# Side-chain replacements in a nanobody against a DUF779 protein

The target is a DUF779 domain-containing protein from Vulcanisaeta.

Target sequence: MLNVSVEFGDDVKELIKNMKEKYGDIIIILGHGCCSPTEPQIYRASDFIVGSDYVEVGRVDDVPFYIERNLAESYNGWVLTLRVEPLNGAVDDSFSLDVLEGVRLRLGFKAMKVSLSKNLSMKLPQ

Starting nanobody, numbered sequentially like the target: QVQLQESGGGLVQPGGSLRLSCAASGSVGGIADMGWYRQAPGKQREPVAISAIGMKDEYAEPVKGRFTISRDNAQNKVYLQMNSLKPEDTAVYYCWLYTSSTSTLSWGQGTQVTVSS

Predicted complex (target, then binder):
Amino acid sequence: MLNVSVEFGDDVKELIKNMKEKYGDIIIILGHGCCSPTEPQIYRASDFIVGSDYVEVGRVDDVPFYIERNLAESYNGWVLTLRVEPLNGAVDDSFSLDVLEGVRLRLGFKAMKVSLSKNLSMKLPQ
Amino acid sequence: QVQLQESGGGLVQPGGSLRLSCAASGSVGGIADMGWYRQAPGKQREPVAISAIGMKDEYAEPVKGRFTISRDNAQNKVYLQMNSLKPEDTAVYYCWLYTSSTSTLSWGQGTQVTVSS
């Protein structure tokens, strides 16, 4: 069973709310492209086909956060965190929409404290 | 394909130390993340430590302050220094890596760590 959760920073919630109003339906994707799996991308939903190789690990304001399945499995048991990082004039040539807002999402990790013995709803019989 | 081999496990007394090593071979270009999981008998596999390129290393709460992950990107190795070992650290320790260029997750075969007096 995949056990990944996401904590969205307040800065991310505000960014996503504003971007949804500006660009319409959007998605957050991790594991797309040739580069680092720690660099989330924001696309218009109409510009990206989410196939079976992706899993939804969280959402904010009905904006889903997808991660490529194998990458999501490498994060099993962790809490992912998202924050906003300003570009401060740096050039970013990705097609991620947050670049148009002068920022990028930044991924982090946090230990999952509930992973201790509290799994009442989780059943894994032998 | 990437192949992983752990080493450095063994039997140690409580309070002792071990250093685990994990060597990656094969088509190892584009490694983005490396880490360790462990599985004790009769328990679910649980995270231990993760090292993602460009990010701070992170640890599961039971091992924080006692274990240190490190990586040697030039040799495609990851290490786990385990200090102040306790009986509850007894488990098979698995290394893993994620290769972004091929979107593949690879696992080692595991190395046994037993902490017992």
């Amino acid at each position: 069973m995949l056990n990944v959760s996401v904590e969205f920073g307040d800065d991310v919630k505000e960014l996503i709310k504003n971007m949804k109003e500006k660009y319409g339906d959007i998605i957050i994707i991790l594991g797309h492209g040739c580069c680092s799996p720690t660099e989330p991308q924001i696309y218009r939903a109409s510009d990206f086909i989410v196939g079976s190789d992706y899993v939804e690990v969280g959402r904010v304001d009905d904006v889903p956060f997808y991660i490529e399945r194998n990458l999501a499995e490498s994060y099993n048991g962790w809490v992912l965190t998202l924050r906003v990082e300003p570009l401060n004039g740096a050039v970013d040539d990705s097609f991620s929409l947050d670049v148009l807002e002068g920022v990028r999402l930044r991924l982090g990790f946090k230990a999952m404290k509930v992973s201790l013995s509290k799994n009442l709803s989780m059943k894994l019989p032998q | 394909q990437v192949q992983l081999q752990e080493s450095g496990g063994g039997l140690v007394q409580p309070g002792g130390s071990l250093r685990l090593s994990c060597a990656a071979s094969g088509s190892v270009g584009g490694i983005a993340d490396m880490g360790w999981y462990r599985q004790a008998p009769g328990k679910q596999r649980e995270p231990v430590a993760i090292s993602a390129i460009g990010m701070k290393d992170e640890y599961a709460e039971p091992v924080k302050g006692r274990f240190t992950i490190s990586r040697d990107n030039a040799q495609n190795k990851v290490y786990l220094q385990m200090n102040s070992l306790k009986p509850e650290d007894t488990a098979v320790y698995y290394c893993w890596l994620y290769t972004s260029s091929t979107s593949t997750l690879s696992w080692g075969q595991g190395t046994q760590v037993t902490v017992s007096s």

All structures and binding effects described here are computed predictions, not measurements.

## Step 1: M55L

What happens when leucine replaces methionine 55 in the binder's CDR2?

Result: Predicted binding is improved over the starting design. M55 lies against target T38, L107, G108 and F109, and leucine keeps all of these but G108. Its shorter, less flexible side chain may fit this largely nonpolar patch more economically. The M55L design becomes the reference, the best design so far, on which further replacements are made.

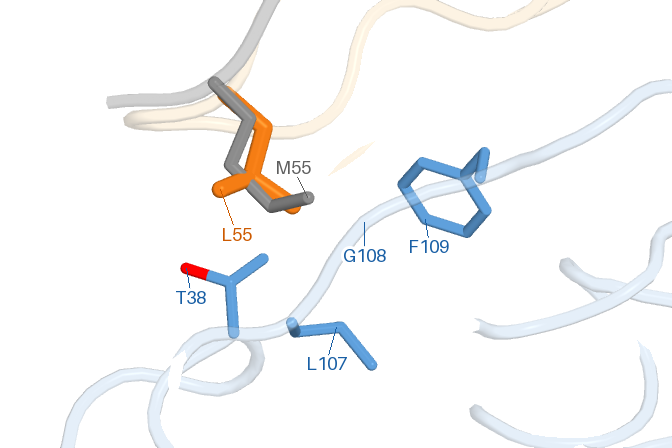
M55L beside target T38, L107, G108 and F109, with the old side chain gray, the new one orange and target residues blue. The close-ups each come from a single predicted structure, whose polar contacts are dashed; the text follows the consensus of the predictions, so the two can differ.

## Step 2: S103L

How does leucine compare with serine at binder position 103, in CDR3?

Result: Predicted binding is essentially unchanged. Both residues touch target E68 and form a backbone hydrogen bond to target N70, so the extra bulk finds no new partner. The reference keeps S103.

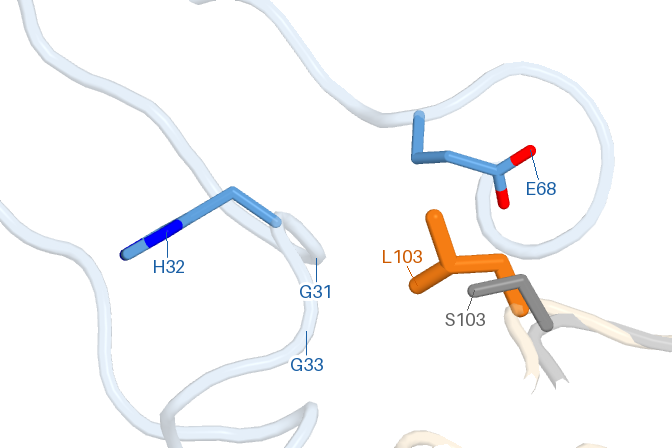
S103L with target G31, H32, G33 and E68.

## Step 3: E58L

What follows from exchanging the binder's CDR2 glutamate 58 for leucine?

Result: Predicted binding is much weaker. E58 rests against target W78 and F109, aromatic residues that might seem to suit leucine, yet the variant cannot be placed reliably on the target. Those contacts alone do not explain the loss, and E58 stays.

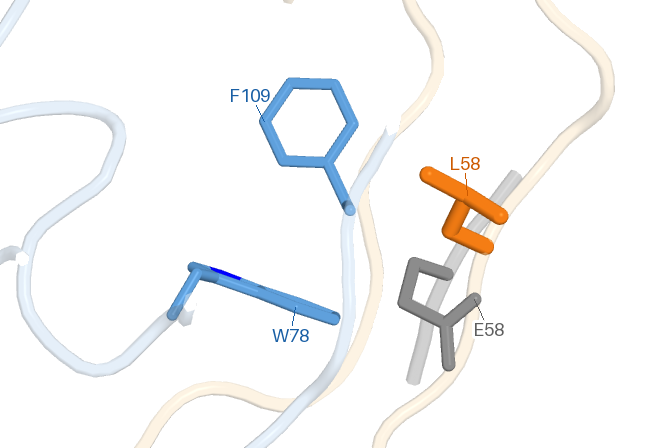
E58L with target W78 and F109.

## Step 4: I53D

What does aspartate do in place of the binder's CDR2 isoleucine 53?

Result: The variant is level with the reference in the prediction. Either residue makes a backbone hydrogen bond to target T38, which probably explains why such different side chains are tolerated. I53 is retained.

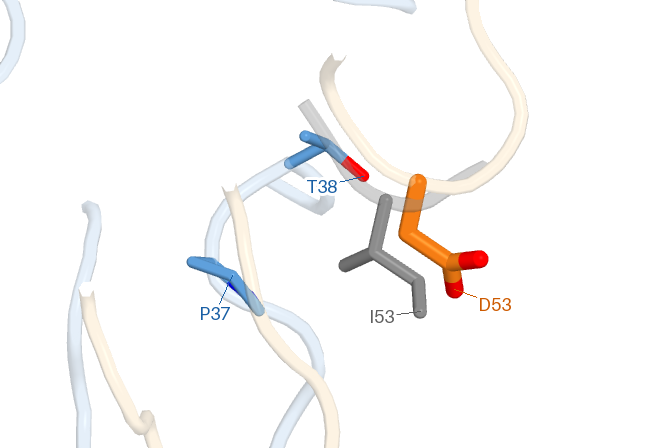
I53D with target P37 and T38.

## Step 5: S100W

What is the effect of tryptophan at the binder's CDR3 serine 100?

Result: Predicted binding is about the same. Serine touches only target P37, while tryptophan also reaches L30, G31, T38 and L71. However, binder D33 loses its hydrogen bond to target Y75, which may offset the wider contact. The reference keeps S100.

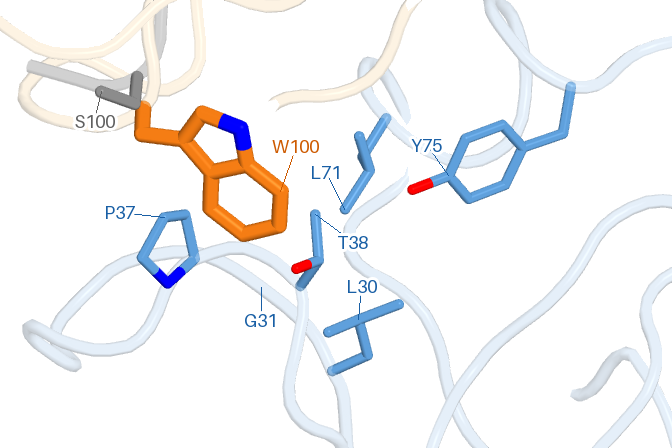
S100W with target L30, G31, P37, T38, L71 and Y75.

## Step 6: Y98R

How does the design respond to arginine in place of its CDR3 tyrosine 98?

Result: It is a far poorer predicted binder. Y98 nestles against target P37, N70 and L71 and hydrogen-bonds to E68. Arginine still touches P37 and L71 and bonds to the P37 backbone, but loses N70 and E68.

CDR2 is affected too: binder A52 leaves target F109, and binder I53 and L55 lose their links to target T38, although binder E58 gains contact with target K110. A flexible, charged chain seems a poor substitute for the ring, and Y98 stays.

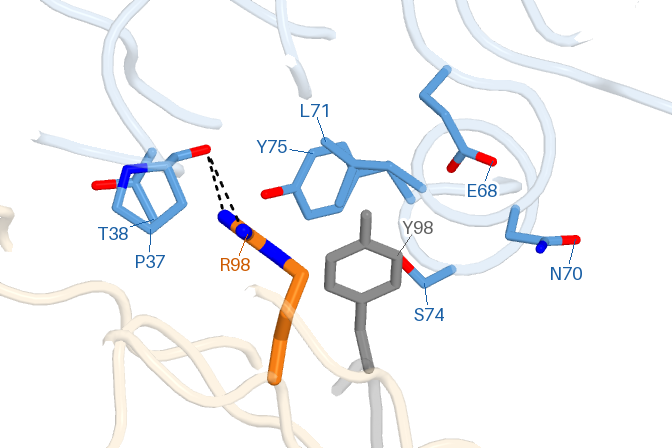
Y98R with target P37, T38, E68, N70, L71, S74 and Y75.

## Step 7: L55Y

How does tyrosine compare with leucine at the binder's CDR2 position 55?

Result: Predicted binding is reduced. Tyrosine keeps leucine's contacts with target T38, L107 and F109 and adds a hydrogen bond to the T38 backbone, so lost contacts are not the explanation. With leucine ahead of both methionine and tyrosine, a compact nonpolar side chain appears to fit best. L55 remains.

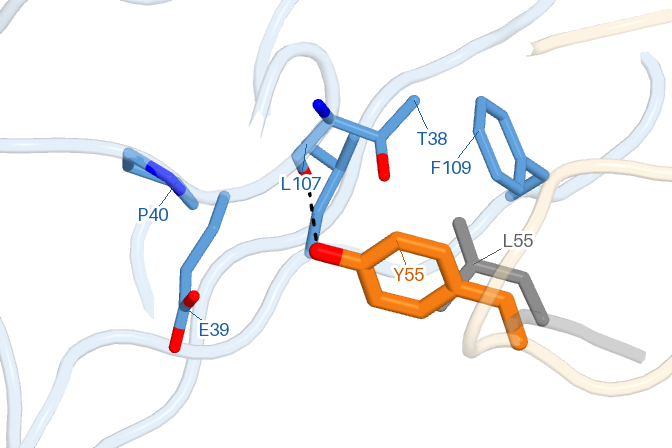
L55Y with target T38, E39, P40, L107 and F109.

## Step 8: Y98Q

What happens with glutamine at binder position 98?

Result: This variant scores far below the reference in the prediction, and its position on the target is uncertain. Glutamine can form hydrogen bonds, but it lacks the broad ring that tyrosine sets against target P37, N70 and L71, a plausible reason for the drop. Y98 is kept.

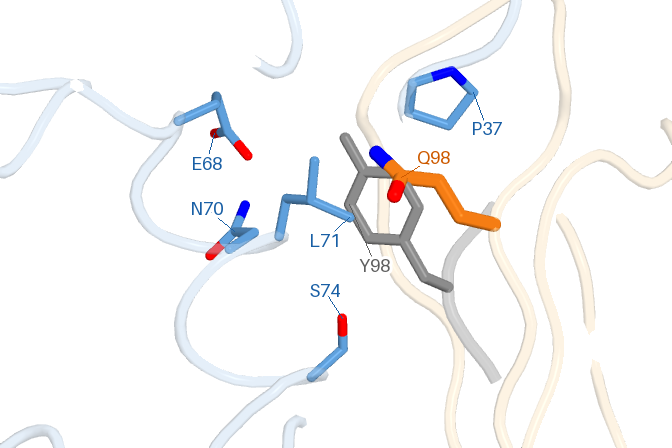
Y98Q with target P37, E68, N70, L71 and S74.

## Step 9: E58R

What does reversing the charge at binder position 58 do?

Result: Predicted binding is greatly reduced. Arginine preserves the contacts with target W78 and F109 and adds a hydrogen bond to the F109 backbone, so the contacts do not account for the outcome. Since leucine also fares badly, the negative charge may matter, perhaps because target K110 lies nearby. The reference keeps E58.

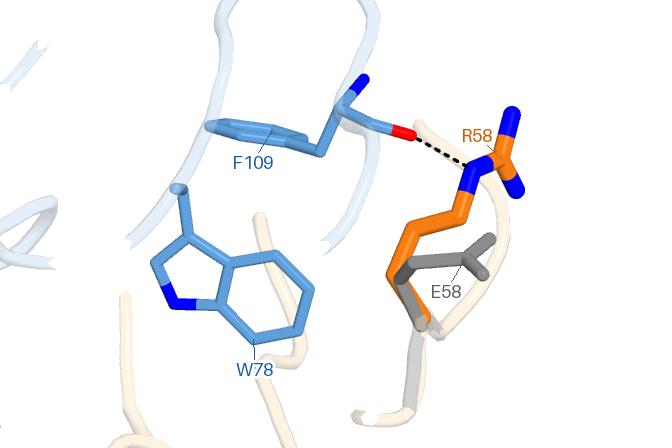
E58R with target W78 and F109.

## Step 10: S100V

How does valine behave at binder position 100?

Result: There is no appreciable change in predicted binding. Like serine, valine touches just target P37. Together with the tryptophan variant, this suggests a position tolerant of both size and polarity. S100 stays.

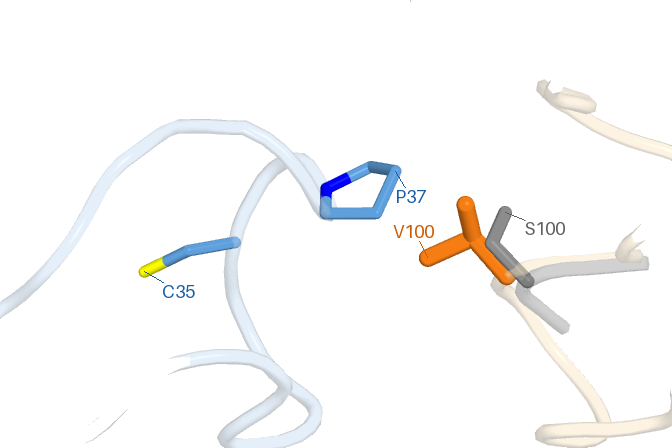
S100V with target C35 and P37.

## Step 11: A52P

What follows when proline replaces the binder's CDR2 alanine 52?

Result: Predicted binding is stronger. Proline keeps alanine's contact with target F109, and neighboring binder I53 now also meets target P37. Proline restricts the backbone and may hold CDR2 in a shape that suits this surface. The design with M55L and A52P becomes the reference.

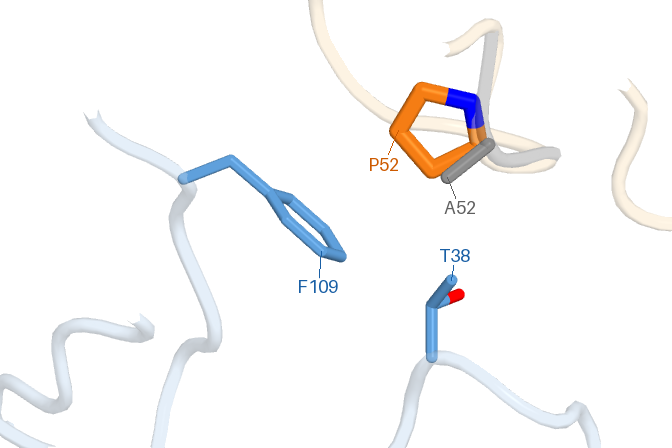
A52P with target T38 and F109.

## Step 12: L105D

What is the effect of aspartate at the binder's CDR3 leucine 105?

Result: The variant comes out far behind in the prediction, with no dependable binding arrangement. L105 lies against E73 and S74 on a target helix. Aspartate removes that nonpolar cover and would bring a negative charge near E73, and either could be costly. L105 is retained.

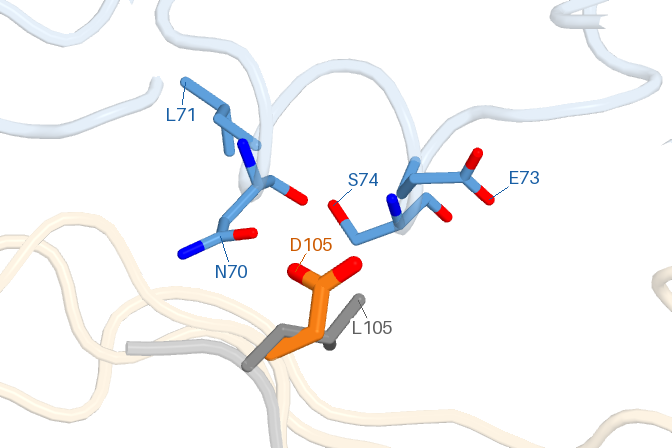
L105D, laid onto the earlier design's pose, with target N70, L71, E73 and S74.

## Step 13: S103A

What happens when alanine takes the place of binder S103?

Result: Predicted binding holds steady. The contact with target E68 and the backbone hydrogen bond to N70 both persist, suggesting that serine's hydroxyl contributes little. The reference is unchanged.

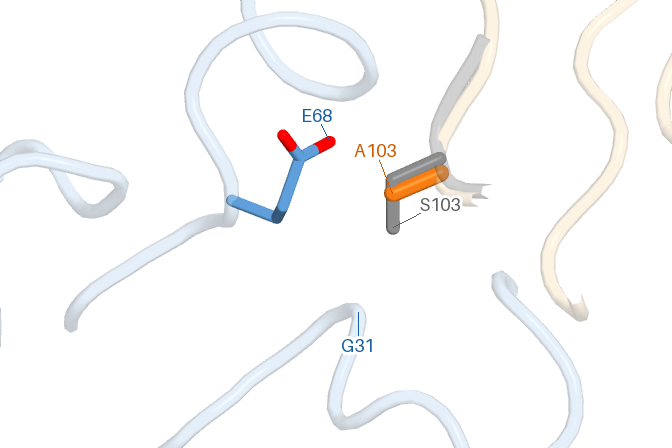
S103A with target G31 and E68.

## Step 14: Y98S

How does serine compare with tyrosine at binder position 98?

Result: Predicted binding is far weaker. Serine only grazes target L71 and S74, giving up tyrosine's contacts with P37, N70 and E68. Elsewhere, the binder loses Y37's side-on contact with target N76, I53's contact with target P37 and S103's backbone bond to target N70. As with arginine and glutamine, removing the ring seems to unsettle the wider interface. Y98 stays.

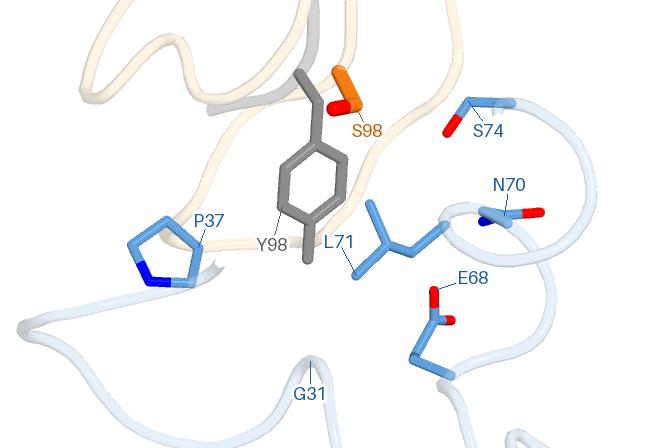
Y98S with target G31, P37, E68, N70, L71 and S74.

## Step 15: S103R

What does arginine do at binder position 103?

Result: Predicted binding is effectively unchanged. Arginine adds a hydrogen bond to target Y54 while keeping the E68 contact and the backbone bond to N70. That backbone bond, shared by every residue tried here, probably matters more than the side chain. S103 is kept.

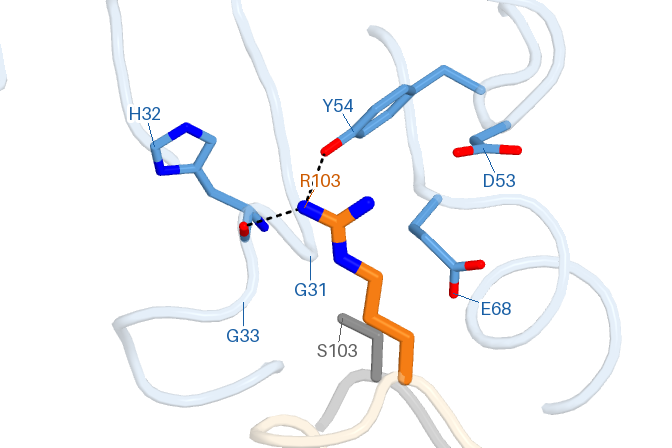
S103R with target G31, H32, G33, D53, Y54 and E68.

## The resulting design

The best design carries M55L and A52P. It is a far better predicted binder than the starting nanobody, and its interface is modelled with confidence.

Final sequence: QVQLQESGGGLVQPGGSLRLSCAASGSVGGIADMGWYRQAPGKQREPVAISPIGLKDEYAEPVKGRFTISRDNAQNKVYLQMNSLKPEDTAVYYCWLYTSSTSTLSWGQGTQVTVSS

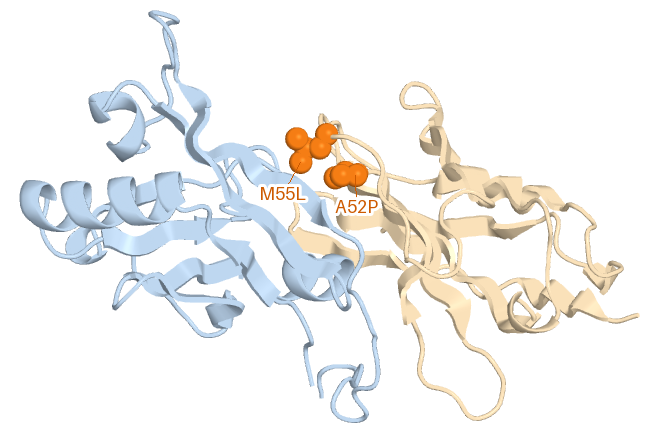
The whole final complex, with the target pale blue, the binder pale orange and the side chains that differ from the start as orange spheres.

## What this target wants from a binder

In CDR3, the predictions favor tyrosine at 98, with its ring against target P37, N70 and L71 and a hydrogen bond to E68, and nonpolar leucine at 105 over target E73 and S74. In CDR2, they favor proline at 52 beside target F109, compact leucine at 55 against target T38 and L107, and glutamate at 58 by target W78 and F109.

Binder D33, Y37, P47, I50 and W96 also meet the target, around S74 to W78, but their importance is untested. Binder positions 53, 100 and 103 tolerate the replacements tried, with 53 and 103 hydrogen-bonding through the backbone.

The predictions argue against arginine, glutamine or serine at 98, leucine or arginine at 58, aspartate at 105 and tyrosine at 55. An extra hydrogen bond or a wider contact does not by itself improve predicted binding to this target.